Student: An exposed phenylalanine, in a loop beside a pair of arginines, marks this site on MoaD, a bacterial molybdenum cofactor biosynthesis protein.

The target sequence is: MSVIVRIPTALRKITADQDRVPADGASLSQCIASLETSYPGLKERLCDEAGEIRRFVNVYVNGEDVRFLQGLATPLNDGDEVSIVPAVAGGRTAWP

The starting minibinder, 87 residues long, is: SNMTADEIYEKAEEYLREGKIQELISFLIEVIEENEGNDDLTLVFIAIAFMIFSRLGESTRELIRLFQEVPPREAKEELLRKLRELQ

Folding the sequences together gives this model.
């Protein structure tokens, strides 16, 4: 599965100033592994030592927070948009 | 001190659970100032700012701009200014 990942300004020094980068994976966890292969150090910013998404990080797939999907196991389809965002209060909030 | 991003966020959550919002604002200001040279912490600072602004009913639109459009160093300076306005 080929997806586009939106990168916040805080992480863009790792992605050579790109705000959107391609990644591959059938799941979010595979997508993050693909990102780490392309941009070493990126996974460390997103995930803790146990491999879980850091509590101050949210990930959205097509504007839906993966905490209300399957987390790291969330399936991805071709053309999906994955956004890395700071954690936000307020439950099931769509991200633009 | 040299808190990790996870430790900073955990402490912020503690303040929020206890309803100590002014203490949380002061804590965030202090941690930002203690770590001015560390751009790697900017994401956690903005996440804590979302906590504060949401609890206070303040608009988070400017935080979204800082997150999406403003380089980390400048984002921290702007965030400090906004936090001081809330004190």
């Amino acid at each position: 599965m080929s997806v586009i990942v939106r990168i916040p300004t805080a992480l863009r020094k790792i992605t050579a100033d790109q705000d959107r980068v391609p990644a591959d994976g059938a799941s979010l966890s595979q997508c993050i592994a693909s990102l780490e292969t392309s941009y070493p150090g990126l996974k460390e910013r997103l995930c803790d030592e146990a491999g879980e998404i850091r509590r101050f990080v949210n990930v959205y797939v097509n504007g839906e927070d993966v905490r209300f999907l399957q987390g790291l196991a969330t399936p991805l389809n071709d053309g999906d948009e994955v956004s890395i965002v700071p954690a936000v209060a307020g439950g099931r909030t769509a991200w633009p | 001190s040299n808190m990790t991003a996870d430790e900073i966020y955990e402490k912020a959550e503690e303040y929020l659970r206890e309803g100590k919002i002014q203490e949380l604002i002061s804590f965030l200001i202090e941690v930002i100032e203690e770590n001015e040279g560390n751009d790697d912490l900017t994401l956690v600072f903005i996440a804590i700012a979302f906590m504060i602004f949401s609890r206070l009913g303040e608009s988070t639109r400017e935080l979204i701009r800082l997150f999406q459009e403003v380089p980390p160093r400048e984002a921290k300076e702007e965030l400090l200014r906004k936090l001081r306005e809330l004190q």

How does the binder meet that ring?

Tutor: Its first and third helices surround it, at target Phe56, while the fourth lies near target Thr9 and Trp95. All structures and binding effects here come from computation, not measurement. Each round mutates the parent sequence, the best binder so far.

Student: The first mutation is Val44Gln, at a valine resting against target Phe56. What happens?

Tutor: Predicted affinity falls sharply. Glutamine still reaches Phe56, but a polar amide probably suits that ring less than a compact hydrocarbon does. Binder Ile46 also loses target Pro86.

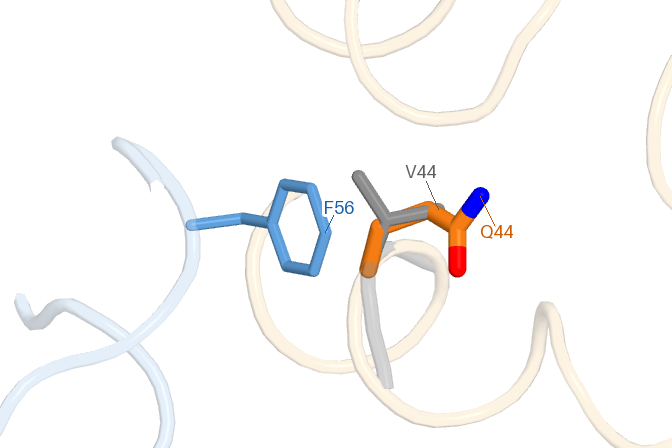
Val44Gln beside target Phe56, with the old side chain gray, the new one orange and target residues blue. Only one of the repeated predictions is pictured each time, with dashes for its possible hydrogen bonds; only those that persist from model to model count as bonds in the text.

Student: And Tyr9Val + Val44Arg + Gln68Tyr? Tyr9 touches target Arg55 and Phe56, Val44 touches Phe56, and Gln68 meets Trp95 and hydrogen-bonds through backbone to Arg12.

Tutor: This is expected to be a much weaker binder. Tyr68 adds contacts, including target Arg6, Ile7 and Pro8, but Val9 loses Arg55, and Arg44 puts positive charge near target Arg54. Either drawback could contribute.

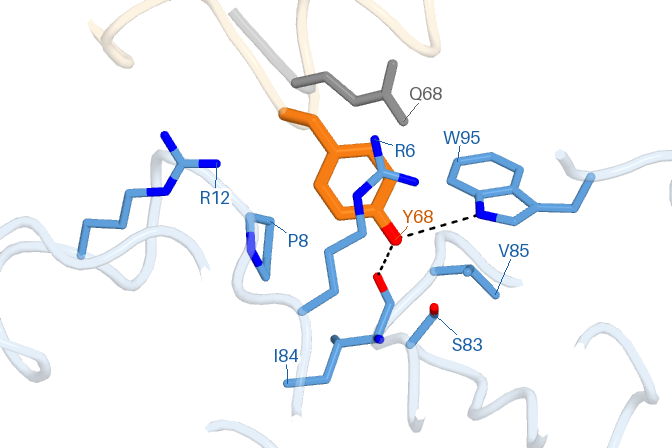
Gln68Tyr among target Arg6, Pro8, Arg12, Ile84 and Trp95.

Student: What about Ile46Leu, where the isoleucine leans on target Pro86?

Tutor: Predicted affinity rises, and Leu46 joins the parent sequence. It touches the same proline, so contacts don't explain the gain. Leucine may simply sit more comfortably in the third helix.

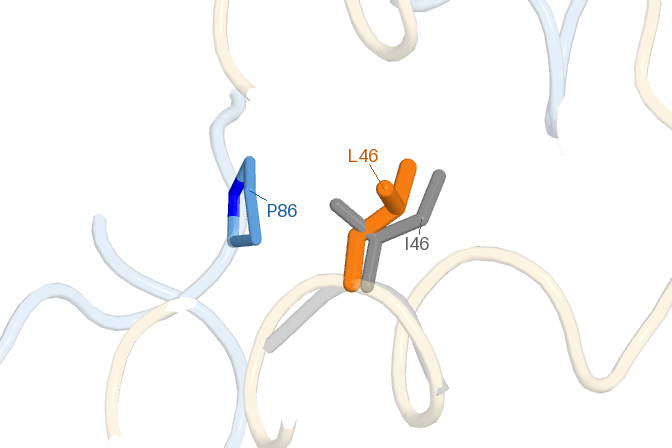
Ile46Leu next to target Pro86.

Student: Next is Tyr9Phe + Leu43Tyr + Phe50Trp. On the target, Tyr9 covers Arg55 and Phe56, Leu43 meets Phe56 and Pro86, and Phe50 meets Pro86, Val88 and Trp95.

Tutor: Predicted affinity falls a long way. Phe9 keeps its partners and Tyr43 hydrogen-bonds to the backbone of target Arg45, but binder positions 43, 46 and 50 all lose Pro86. The larger rings may disrupt the fit there.

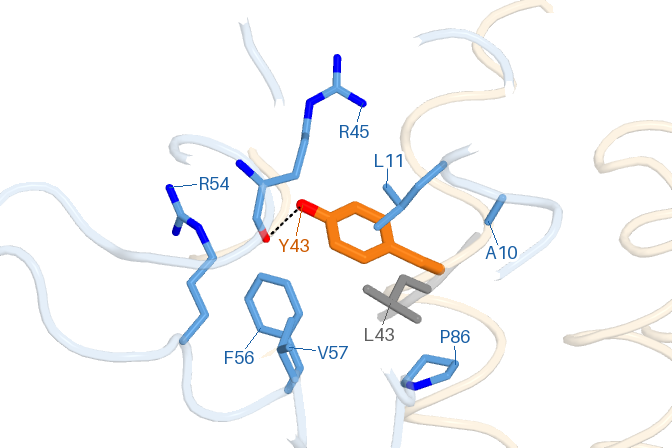
Leu43Tyr among target Leu11, Arg45, Phe56, Val57 and Pro86.

Student: Does Ser54Ala matter, with that serine only grazing target Ala89?

Tutor: Predicted affinity holds steady, so the serine stays. Alanine finds no lasting partner, and the hydroxyl apparently contributes little.

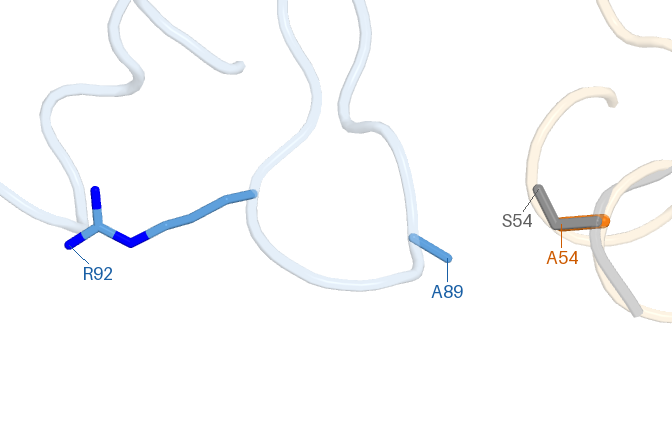
Ser54Ala near target Ala89 and Arg92.

Student: Then Tyr9Arg, replacing the ring that lies against target Arg55 and Phe56?

Tutor: Expect a far weaker binder. The complex cannot be modelled reliably, so the new contacts are unknown. Plausibly, losing an aromatic surface and putting positive charge beside Arg55 both hurt.

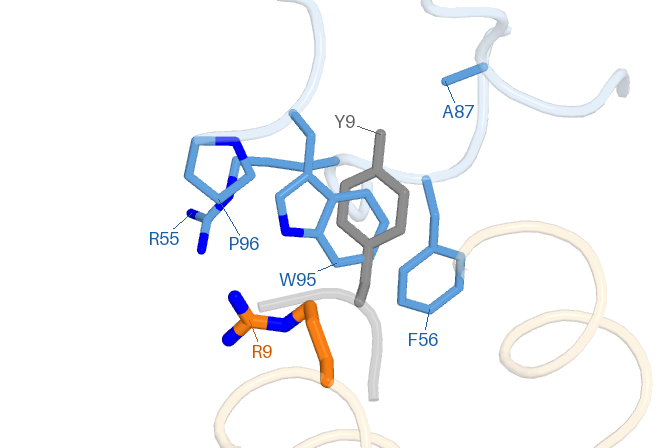
Tyr9Arg with target Arg55 and Phe56.

Student: How does Gln68Trp fare? The glutamine touches target Trp95 and has that backbone bond to Arg12.

Tutor: It is expected to be a stronger binder and becomes the parent sequence. Tryptophan keeps both interactions and spreads over target Arg6, Ile7, Pro8 and Val85. That broad coverage probably outweighs binder Leu43 and Leu46 slipping off Pro86. Tyrosine reached much the same patch, so its companions may explain the earlier drop.

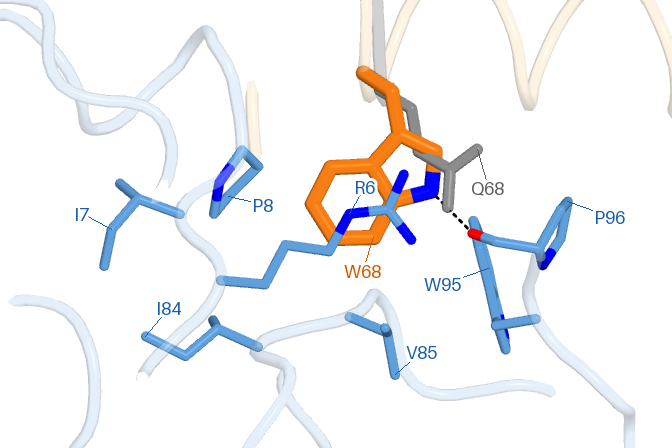
Gln68Trp against target Arg6, Ile7, Pro8, Val85 and Trp95.

Student: Binder Pro72 rests on target Thr9. What does Pro72Val do?

Tutor: Predicted affinity barely moves, and proline is kept. Valine just brushes target Thr9 and Ala10, while binder Leu43 picks up Leu11. The proline's contact seems to matter little.

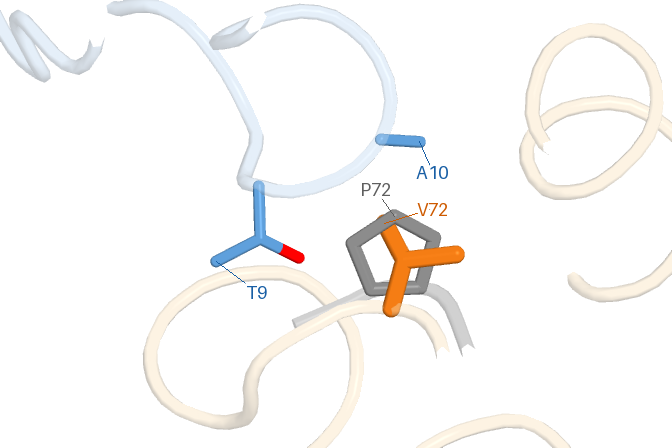
Pro72Val near target Thr9 and Ala10.

Student: Consider Asp6Ser + Phe50Tyr + Glu69Arg. Asp6 forms a salt bridge with target Arg54, Phe50 touches Pro86 and Trp95, and Glu69 skims Thr9.

Tutor: There is a steep fall in predicted affinity. Ser6 hydrogen-bonds to Arg54, Arg69 still skims Thr9, and Tyr50 trades its partners for target Val88. Its hydroxyl may be awkward in a nonpolar spot, but this round cannot single it out.

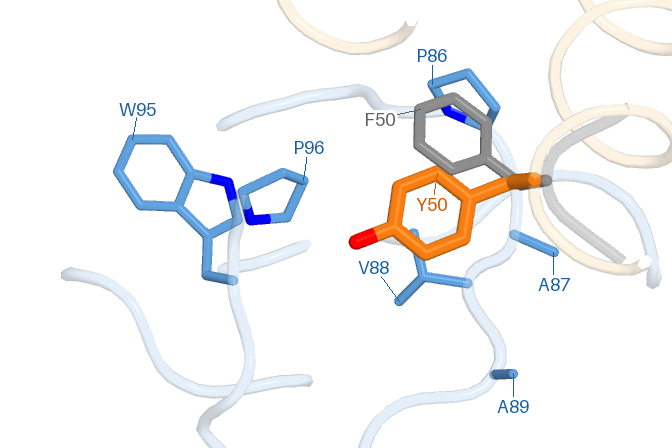
Phe50Tyr near target Pro86, Val88 and Trp95.

Student: And Glu13Gln, at the glutamate paired with target Arg55?

Tutor: Predicted affinity is essentially unchanged, so Glu13 remains. Glutamine hardly reaches Arg55, but binder Glu10 takes over the salt bridge, which may compensate.

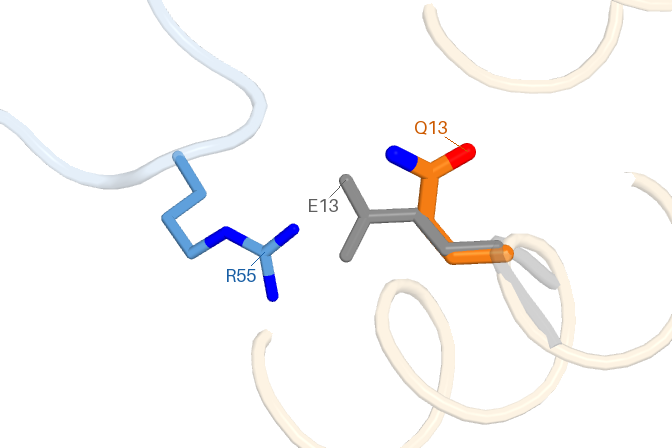
Glu13Gln beside target Arg55.

Student: Binder Thr42 lies against target Ala10. What comes of Thr42Val?

Tutor: The binder is expected to be about as strong, and threonine stays. Similarly shaped valine keeps the contact, suggesting the hydroxyl is unimportant.

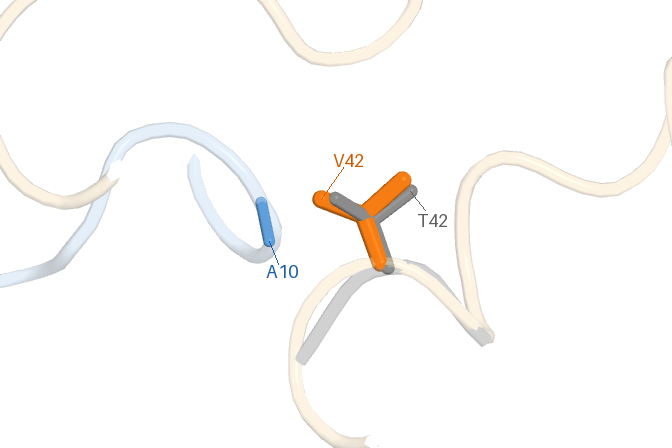
Thr42Val beside target Ala10.

Student: What about Phe45Glu, where the phenylalanine has no regular target partner?

Tutor: Predicted affinity stays level, and the mutation is set aside. Glutamate also makes no lasting contact, which probably explains the tolerance. Elsewhere, binder Asp39 pairs with target Lys13.

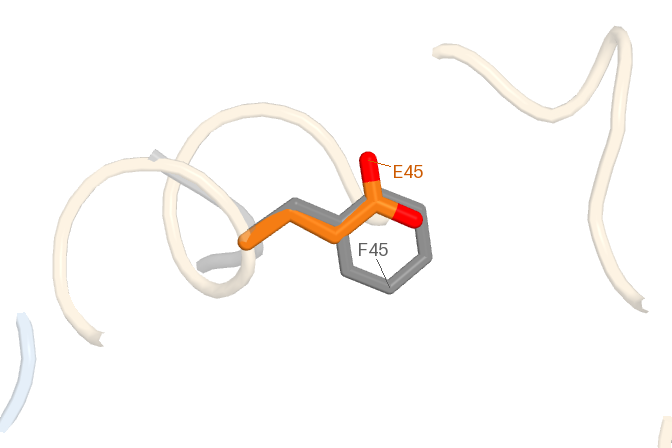
Phe45Glu, with no target residue close enough to draw.

Student: Now Phe67Asn + Arg73Pro + Lys76Met. Phe67 touches target Pro8, Ile84, Val85, Pro86 and Trp95, and its backbone hydrogen-bonds to Thr9. The other two make no sustained target contact.

Tutor: Predicted affinity rises, and all three enter the parent sequence. Asn67 keeps the Thr9 bonds but otherwise touches only Pro86, while Pro73 and Met76 stay off the target. Binder Leu43 gains target Ala10 and Pro86, and Asp39 pairs with Lys13. The helices may settle better, though no single mutation can take the credit.

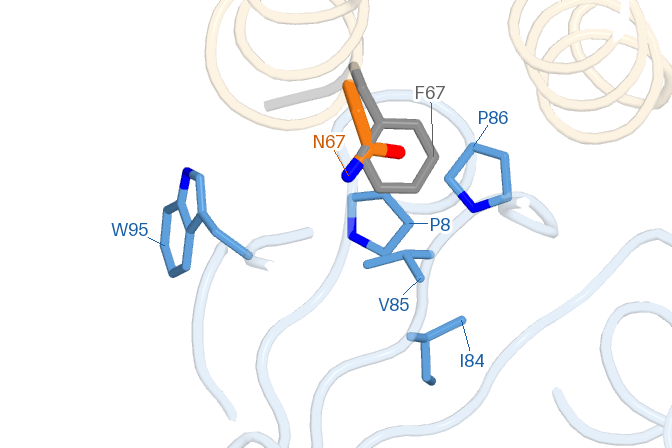
Phe67Asn near target Pro8, Ile84, Val85, Pro86 and Trp95.

Student: Asp39Tyr changes that partner of target Lys13. With what result?

Tutor: Neither a stronger nor a weaker binder is expected, so aspartate stays. Tyrosine loses the salt bridge and only grazes target Ala10, suggesting the pairing is dispensable.

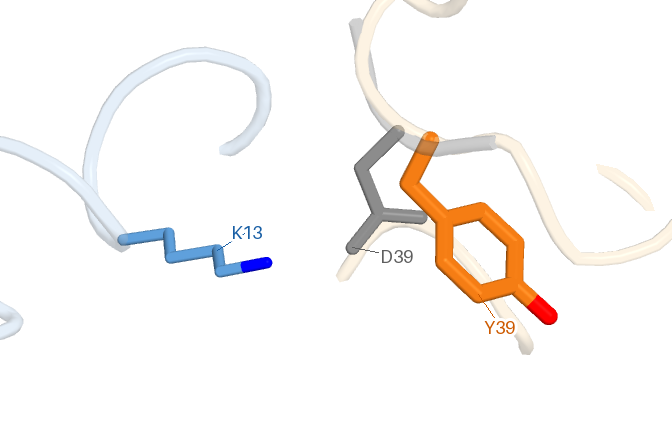
Asp39Tyr near target Lys13.

Student: Binder Leu43 now nestles among target Ala10, Leu11, Phe56 and Pro86. How about Leu43Met?

Tutor: Predicted affinity is much the same, and leucine is retained. Methionine keeps those partners and adds target Pro8 and Val85. A flexible nonpolar chain seems to fill the space equally well, with no reward for extra reach.

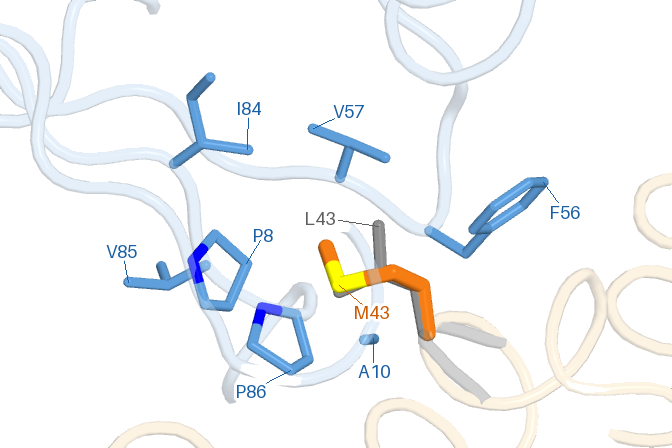
Leu43Met among target Pro8, Ala10, Phe56, Val85 and Pro86.

Student: Take Asp6Ser + Ala47Thr + Pro72Glu. Asp6 pairs with target Arg54, Ala47 sits against Phe56, Pro86 and Ala87, and Pro72 touches Thr9.

Tutor: A considerably weaker binder is predicted. Ser6 only brushes Arg54 and Phe56, and Glu72 leaves the target. Thr47 hydrogen-bonds to the backbone of Phe56 and Ala87 but loses Pro86. Crowding in alanine's tight space is a possible cause, though untested alone.

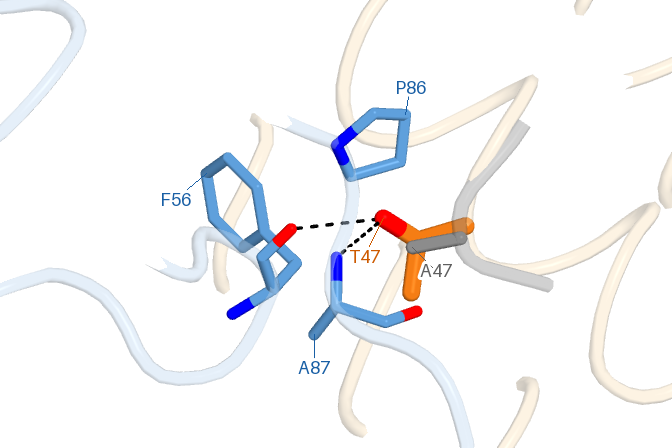
Ala47Thr against target Phe56, Pro86 and Ala87.

Student: What follows from Asp39Glu + Leu43Gln + Asn67Arg? Asp39 pairs with target Lys13, Leu43 contacts Ala10, Leu11, Phe56 and Pro86, and Asn67 holds Thr9 and touches Pro86.

Tutor: Predicted affinity falls heavily. Glu39 and Arg67 preserve the old interactions, whereas Gln43 touches only target Leu11 and Val57. An amide in that nonpolar hollow is the likeliest culprit, although Arg67 also brings charge to a target rich in arginine.

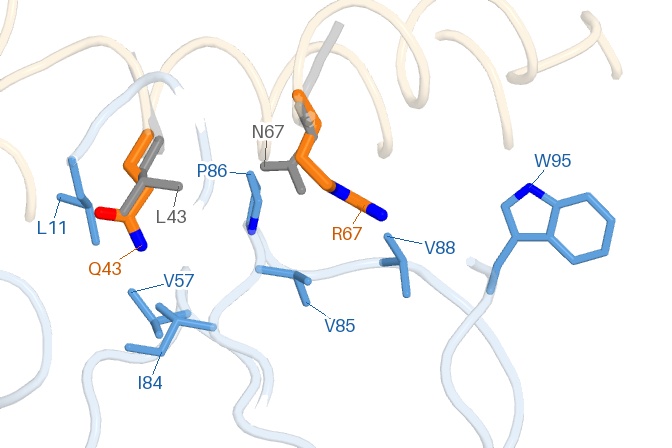
Leu43Gln + Asn67Arg near target Leu11, Val57, Val85 and Pro86.

Student: And Asp6Gln alone, at the salt bridge to target Arg54?

Tutor: No real change in affinity is predicted, and Asp6 stays. Glutamine merely skims Arg54 and Phe56, and binder Ala47 loses Pro86. The bridge appears optional, so its loss probably doesn't explain the drops involving Asp6Ser.

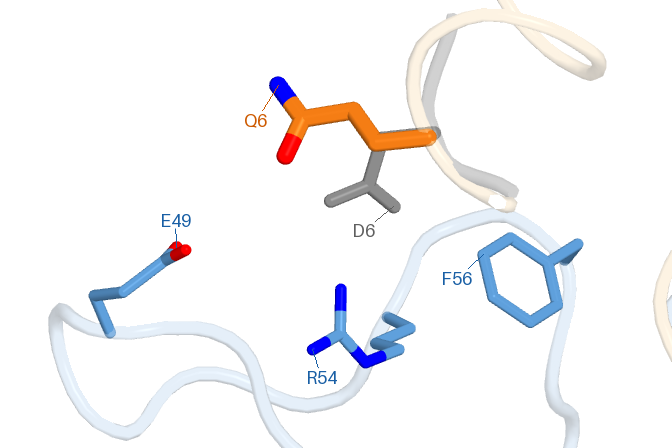
Asp6Gln near target Glu49, Arg54 and Phe56.

Student: What of Leu43Gln + Ile64Leu + Val70Leu? Leu43 fills its hollow by target Phe56, Ile64 touches Trp95 and Pro96, and Val70 has a backbone bond to Thr9.

Tutor: Predicted affinity falls, so the parent sequence stands. Gln43 loses target Ala10 and Pro86, and Leu64 loses Pro96. Leu70 keeps its bond, but binder Leu66 loses its own to Thr9. Glutamine again seems a poor fit at 43, though it never appears alone.

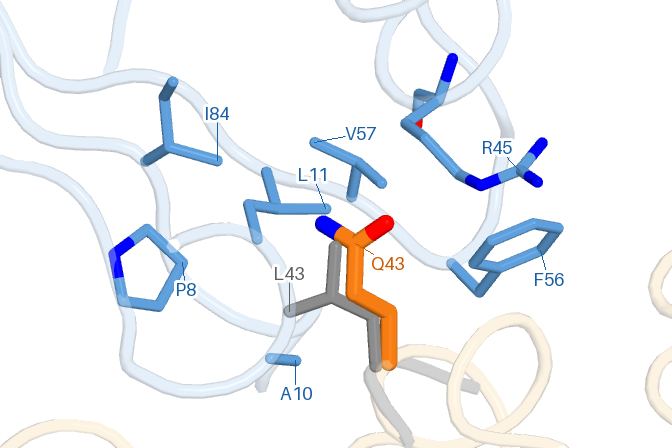
Leu43Gln among target Ala10, Leu11, Phe56 and Val57.

Student: Which design comes out best overall?

Tutor: The one carrying Ile46Leu + Phe67Asn + Gln68Trp + Arg73Pro + Lys76Met. It is expected to be a much stronger binder than the start, and its interface is modelled with confidence.

Its sequence is: SNMTADEIYEKAEEYLREGKIQELISFLIEVIEENEGNDDLTLVFLAIAFMIFSRLGESTRELIRLNWEVPPPEAMEELLRKLRELQ

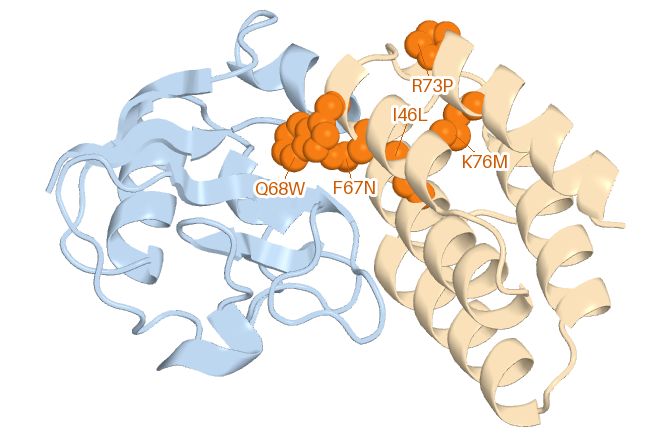
The final complex, with the target pale blue, the binder pale orange and side chains that differ from the start as orange spheres.

Student: So what does this target want from a binder?

Tutor: The predictions favor a snug nonpolar fit around target Phe56 and Pro86. On the binder, that means tyrosine at 9, compact valine at 44, leucine at 46, and leucine or methionine at 43. Small Ala47 and aromatic Phe50 look worth keeping, though they were changed only in combinations.

They also favor tryptophan at binder position 68, covering target Arg6, Ile7, Pro8 and Val85, with the neighboring backbone hydrogen-bonded to target Thr9 and Arg12. Position 67 needs no ring, at least alongside Pro73 and Met76. The salt bridges from binder positions 6, 13 and 39 each seem dispensable.

The things to avoid, by these predictions, are glutamine at 44 and arginine at 9, and probably polar residues at 43, extra bulk at 47 or 50, and positive charge facing target Arg54 and Arg55.